User: The target is an Lrp/AsnC family transcriptional regulator from a candidate division WOR-3 bacterium.

Target sequence: MKKTAFVLINCLPGKTKQVLHKLQQIPNVEYAEMVLGPYDIIAIVQTNEIETIAVIVDEKIRTIDGVEETITCVAISKEDISGLIF

Starting minibinder: MSRKRRKKIVIVRYDDGEIAVVILHNGREENLSVVEQIRRALRVFEYMVKRHESRLKNDPDLSDEEKRRLRRMIKMLKRMIKFFKEYLEENQ

Structure prediction before any mutation:
């Protein structure tokens, strides 16, 4: 089952459109758009493994020129990590 | 070198067996608490839901595939919103 994460991204001034364009070129980034509010961009990352989400964020997203900060929000079923919670 | 990446993992639980995990990557951890980060994320998710629900109702140019993607995204966003609101209630 694929894992889905929402990655919220803030960009340096004037960099948002170029960051968005680069995000859309990354495999596993299924969707990205500019948003209003305390973040500039939301990206949706889908992978087969939760660890791959962290690699994509650290190696592919945060390395884009103009990315200032990110927050990654992922929801998974209890079956995936229920033993770690309880 | 003077700016180190900070990575913090927060597990946000939901009682009916679904689990949200938040991974924070910012360089100014002292300026933003986990609660503040979740409030910021919540505002974005609520904006996204409203915007995309409006698109489903009002945009005649959406393909069936785009509509299916928007519906899935809205469902996932609403689940994340619920997790974050519950977390904020417990941690306020």

Advisor: All structures and binding changes here come from a computational model's assessment of predicted interfaces, not from measurement.

User: Arg51, in the binder's first helix, forms a salt bridge with target Glu33. Is the Arg51Glu mutant worth synthesizing for tighter binding?

Advisor: No, it is predicted to bind worse. Glu51 finds no lasting partner on the target, probably because an attractive charge pair becomes a repulsive one. The starting design remains the baseline.

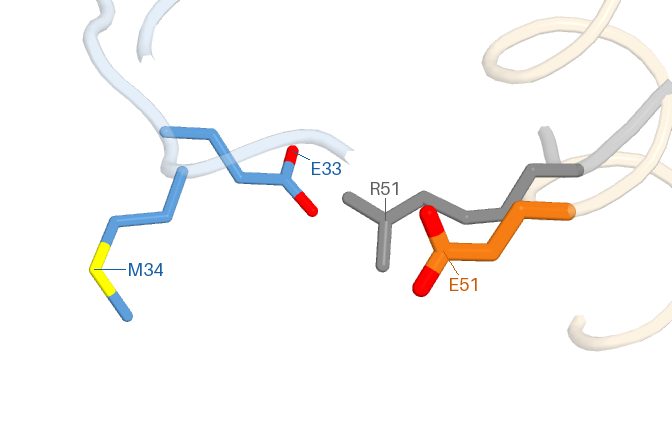
Arg51Glu is shown near target Glu33 and Met34, with the old side chain gray, the new one orange and target residues blue. Only one of the repeated predictions is pictured each time, with dashes for its possible hydrogen bonds; only those that persist from model to model count as bonds in the text.

User: In the same helix, Arg40 lies against target Pro38 and Tyr39, hydrogen-bonds to the Pro38 backbone and pairs with Glu69. How does Arg40Ile affect the bound state?

Advisor: It is strongly destabilised in the prediction, with no reliable placement for the binder. Isoleucine offers neither arginine's reach nor its polar tip, which may explain the loss.

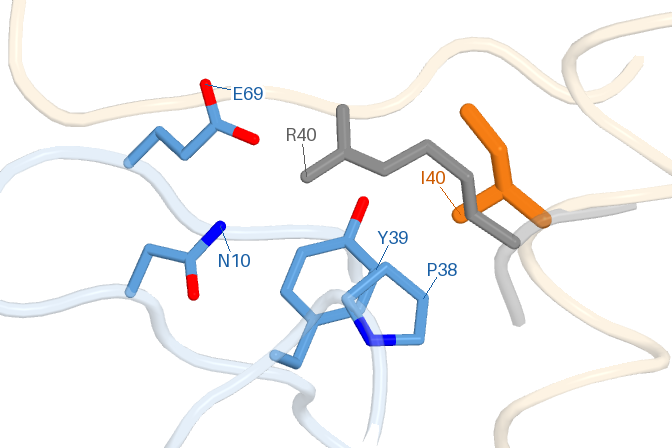
Arg40Ile is overlaid on the baseline's pose, near target Asn10, Pro38, Tyr39 and Glu69.

User: Phe83, in the binder's second helix, only grazes target Ala75. True or false: Phe83Trp would favor binding.

Advisor: False; predicted binding is about the same. The larger ring rests against Ala75, but contacts elsewhere come and go, and extra bulk at this margin seems to add little.

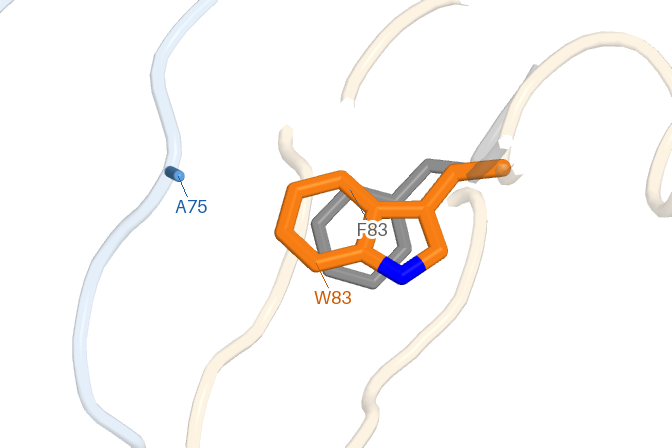
Phe83Trp is shown beside target Ala75.

User: Back at binder Arg40, with its contacts to target Pro38, Tyr39 and Glu69, is Arg40Tyr worth making?

Advisor: No, it is expected to bind far worse, and the model cannot settle on a complex. Tyrosine can hydrogen-bond, but its rigid, neutral ring is presumably a poor substitute for a flexible, charged chain.

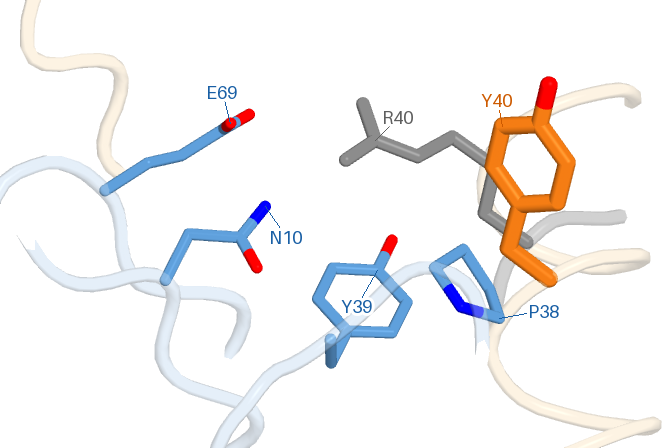
Arg40Tyr is shown with target Asn10, Pro38, Tyr39 and Glu69.

User: Phe45, in the binder's first helix, nestles among target Phe6, Leu8, Ile42 and Cys73. How would you characterise the impact of Phe45Tyr?

Advisor: The modelled bound state is severely destabilised, leaving no trustworthy arrangement. The added hydroxyl probably lacks both room and a hydrogen-bonding partner in this hydrophobic patch.

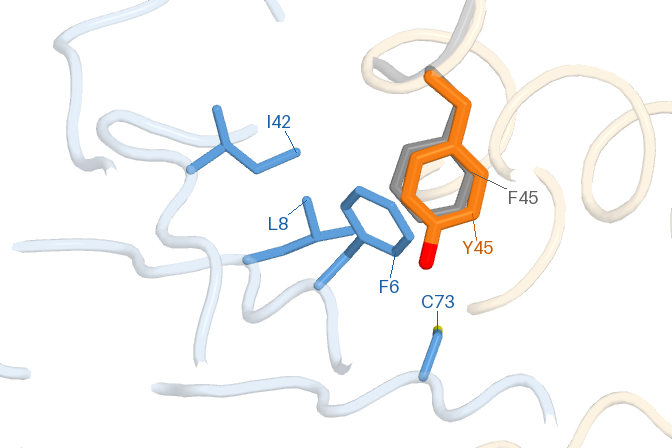
Phe45Tyr is shown among target Phe6, Leu8, Ile42 and Cys73.

User: Met76, in the binder's second helix, touches target Thr4 and Phe6. True or false: Met76Asp would strengthen binding.

Advisor: False; computed binding hardly changes. Asp76 still touches Phe6 but loses Thr4. Tolerance of a short, charged residue suggests a partly exposed position that contributes little.

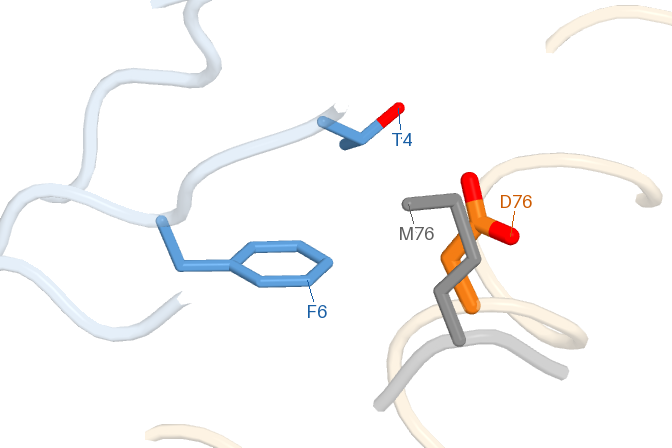
Met76Asp is shown beside target Thr4 and Phe6.

User: Val22 touches target Ile71 from the binder's second strand, which pairs with a target strand through backbone hydrogen bonds. Is Val22Lys worth synthesizing?

Advisor: No, predicted binding is far worse, and no dependable complex emerges. Lysine likely forces a charge into a nonpolar spot, and it favors strands less than valine does.

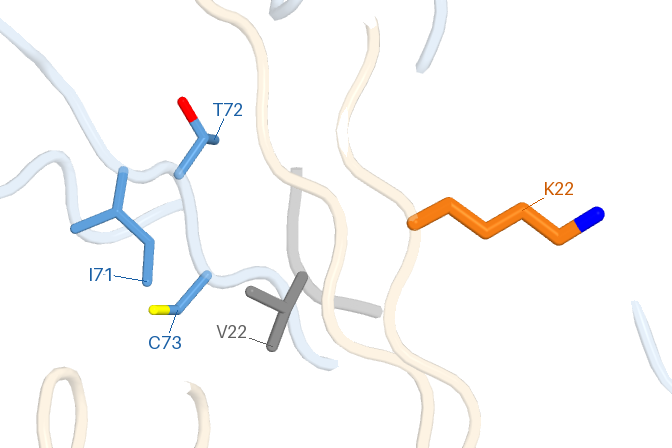
Val22Lys is overlaid on the baseline's pose, near target Ile71, Thr72 and Cys73.

User: Arg13, in the binder's first strand, has no persistent target contact, while His52, in its first helix, hydrogen-bonds to target Glu33. What does Arg13Glu+His52Phe do to the bound state?

Advisor: It is predicted to be stabilised, and this mutant becomes the baseline. Glu13 forms a salt bridge with target Lys78, while Phe52 gives up the hydrogen bond and rests against target Tyr31. Complementary charge and aromatic packing could each help, but neither edit is tested alone, so the credit cannot be divided.

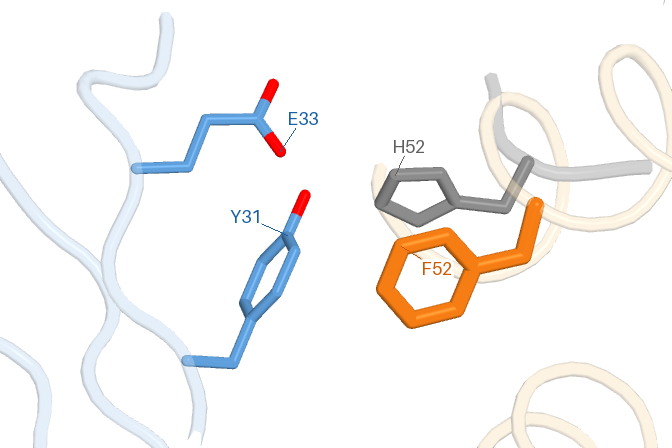
His52Phe is shown with target Tyr31 and Glu33.

User: In this baseline, binder Arg51 still pairs with target Glu33. True or false: Arg51Ile would favor binding.

Advisor: False; the model expects it to disfavor binding. Ile51 makes no sustained target contact. Since a neutral replacement suffers as well as an acidic one, the salt bridge itself appears valuable.

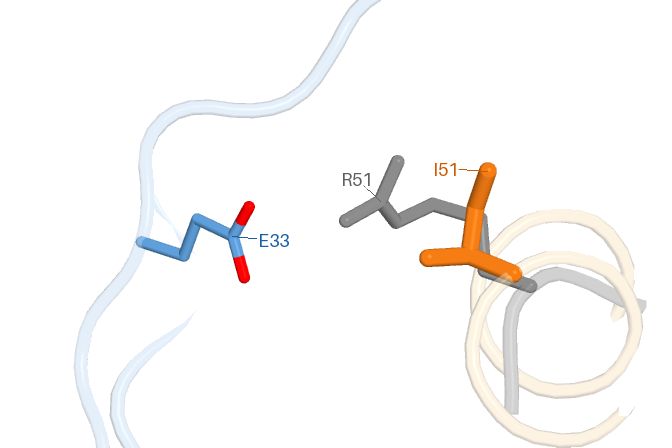
Arg51Ile is shown near target Glu33.

User: Binder Phe45 still sits among target Phe6, Leu8, Ile42 and Cys73. Is Phe45Arg worth making?

Advisor: No, it is computed to bind far worse, with no credible docked arrangement. Burying a charge is costly, and together with the tyrosine result, this suggests the patch rejects polar groups.

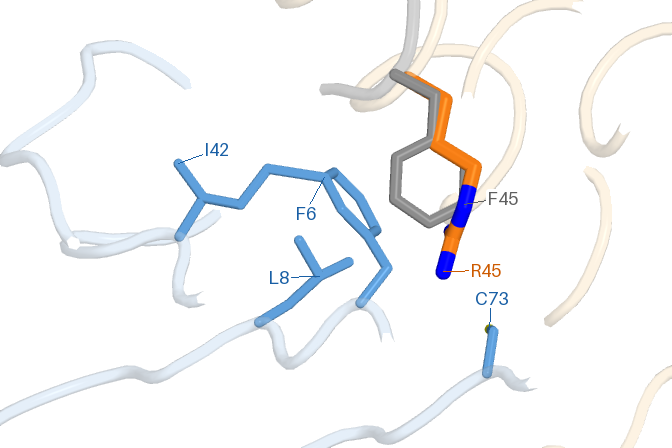
Phe45Arg is shown among target Phe6, Leu8, Ile42 and Cys73.

User: Binder Val22 now touches both Ile71 and Cys73 of the target. What is the impact of Val22Ile?

Advisor: The predicted bound state is essentially unaltered. Ile22 keeps Ile71, though not Cys73. Unlike lysine, it preserves valine's branched, nonpolar character, which is probably what matters. Valine stays.

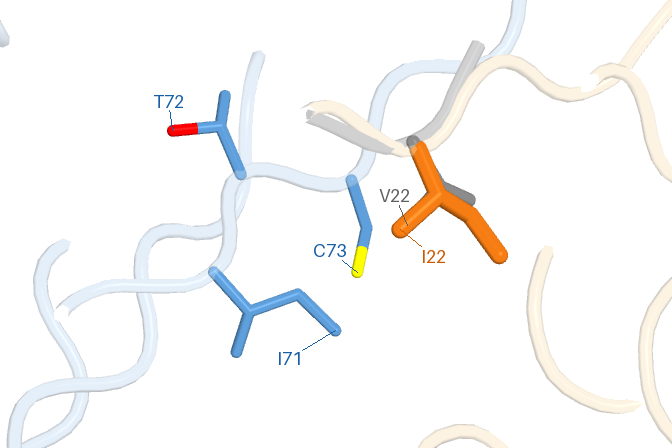
Val22Ile is shown beside target Ile71, Thr72 and Cys73.

User: Met73, in the binder's second helix, touches target Ile44. True or false: Met73Trp would favor binding.

Advisor: True, by the prediction, and the edit joins the baseline. Trp73 keeps Ile44 and also reaches target Glu30 and Tyr31. Its broad ring likely covers this face of the target's sheet more fully than slender methionine can.

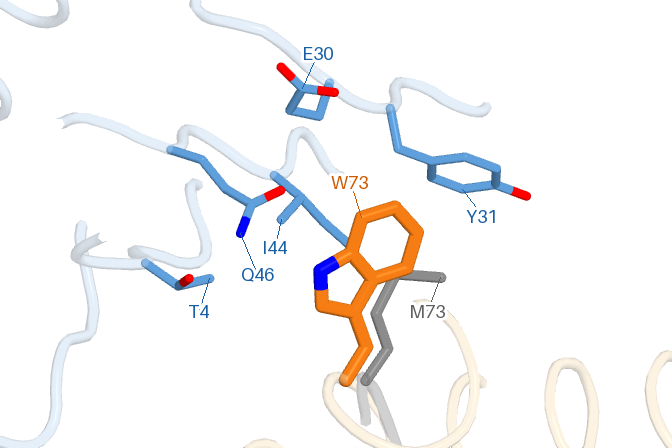
Met73Trp is shown with target Thr4, Glu30, Tyr31, Ile44 and Gln46.

User: Val44, in the binder's first helix, touches target Leu8, Pro38 and Tyr39. Met80, in the second, touches target Cys73, Val74 and Ala75. Is Val44Met+Met80Tyr worth synthesizing?

Advisor: No, it is predicted to bind worse. Met44 adds target Val35 and Gly37, while Tyr80 reaches target Phe6 and hydrogen-bonds to the backbone of Val74 and Ala75. However, binder Phe45 loses target Ile42. The added bulk may disturb the central fit, though neither edit can be singled out.

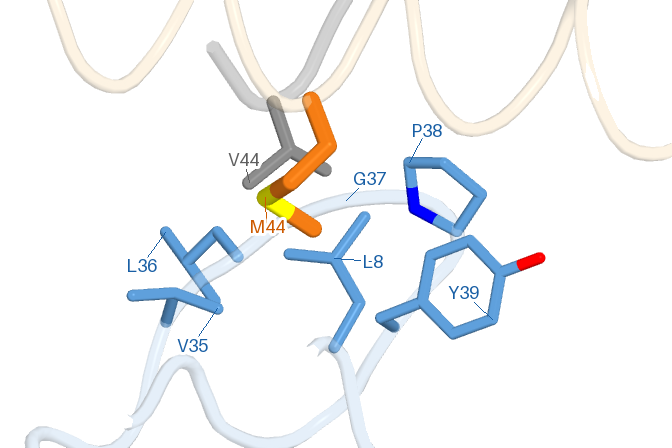
Val44Met is shown with target Leu8 and the stretch from Val35 to Tyr39.

User: Leu77, in the binder's second helix, leans on target Phe6. How would you characterise Leu77Ile?

Advisor: The modelled bound state is about as stable as before. Ile77 also touches Phe6, so a similarly sized hydrophobic side chain apparently serves equally well. Leucine stays.

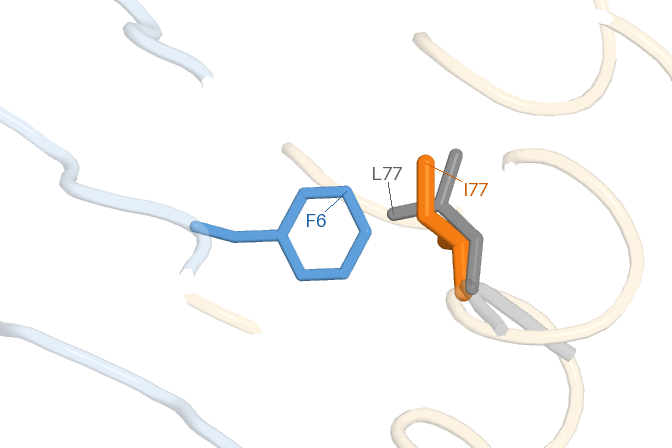
Leu77Ile is shown beside target Phe6.

User: Binder Arg40 now touches only target Pro38, and binder Leu77 touches target Phe6. True or false: Arg40His+Leu77Tyr would favor binding.

Advisor: False; it is predicted to disfavor binding strongly. His40 touches Pro38 and Tyr39, and Tyr77 touches Phe6 and Ile42, but binder Met80 loses target Cys73 and Val74, and binder Ile19 loses target Ile76. Losing arginine would fit the earlier results at position 40, yet tyrosine might also crowd the core, so the cause remains open.

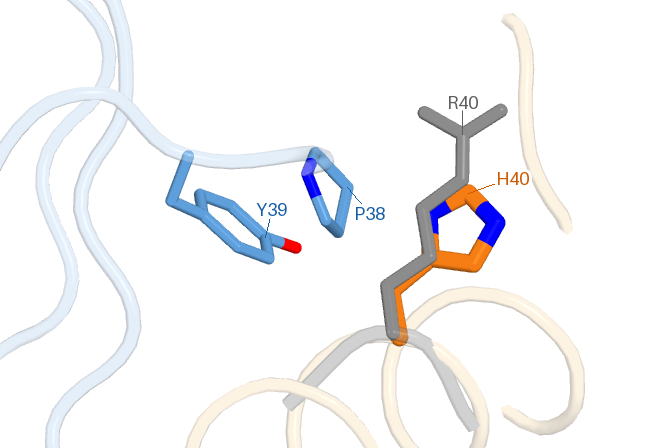
Arg40His is shown beside target Pro38 and Tyr39.

User: Ala20, in the binder's second strand, makes only glancing contact with target Val74 and Ala75. Is Ala20Leu worth making?

Advisor: Yes, likely so: predicted binding improves, and this becomes the baseline. Leu20 settles against Val74, and binder Tyr14 gains target Ala75, while binder Met80 lets go of both. Leucine plausibly fills spare room beside the paired strands.

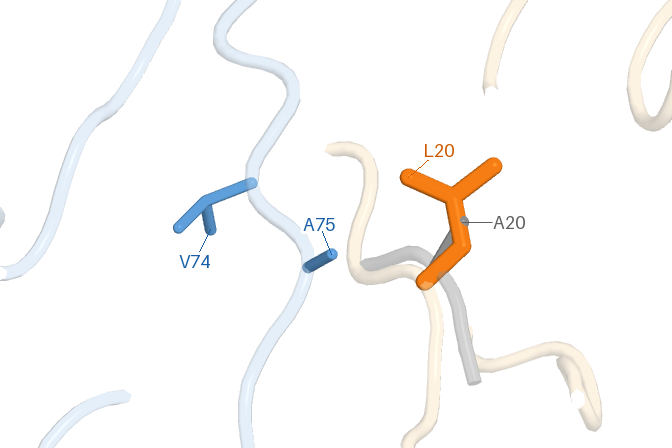
Ala20Leu is shown beside target Val74 and Ala75.

User: Further along that binder strand, Leu24 touches target Ile71. How does Leu24Arg affect the bound state?

Advisor: It is destabilised in the prediction. Arg24 still touches Ile71 and gains a salt bridge with target Glu69, but binder Val22 loses Ile71. The charge pair probably fails to repay the poorer hydrophobic packing, so leucine stays.

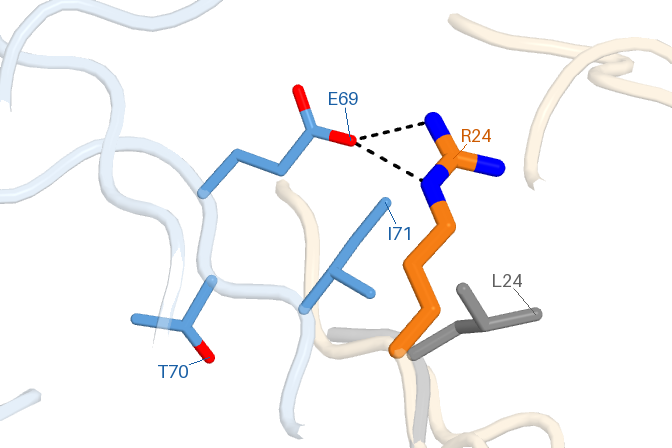
Leu24Arg is shown with target Glu69, Thr70 and Ile71.

User: Which design is best overall?

Advisor: The one carrying Arg13Glu+Ala20Leu+His52Phe+Met73Trp. It is predicted to bind far better than the start, with a confidently modelled interface.

Its sequence is: MSRKRRKKIVIVEYDDGEILVVILHNGREENLSVVEQIRRALRVFEYMVKRFESRLKNDPDLSDEEKRRLRRWIKMLKRMIKFFKEYLEENQ

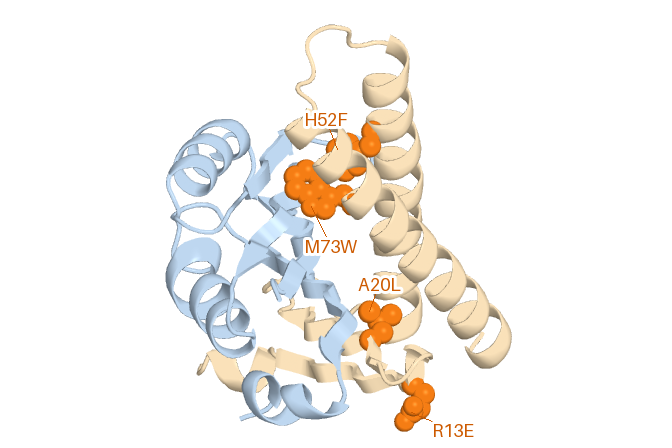
The final complex shows the target in pale blue, the binder in pale orange and the side chains changed from the start as orange spheres.

User: What does this target want from a binder?

Advisor: The predictions favor a paired strand backed by hydrophobic helix faces. Binder residues 19, 21, 23 and 25 make backbone hydrogen bonds with target Ile76, Val74, Thr72 and Thr70. Between them, nonpolar side chains do best: leucine at 20 against target Val74, and valine or isoleucine at 22 and leucine at 24 against target Ile71.

On the helices, the model favors Phe45 in the patch formed by target Phe6, Leu8, Ile42 and Cys73, tryptophan at 73 near target Tyr31 and Ile44, and leucine or isoleucine at 77. Around this core, it prefers Arg51 opposite target Glu33 and Arg40 beside target Pro38, although the final contacts do not fully explain the latter. Glu13 facing target Lys78 and Phe52 against target Tyr31 are supported only as a pair. Binder positions 76 and 83 tolerate the replacements tried.

The predictions argue against polar groups at binder position 45, positive charges at 22 or 24, replacing Arg40 or Arg51, and enlarging 44 and 80 together. New contacts seem to help only when the existing core keeps its fit.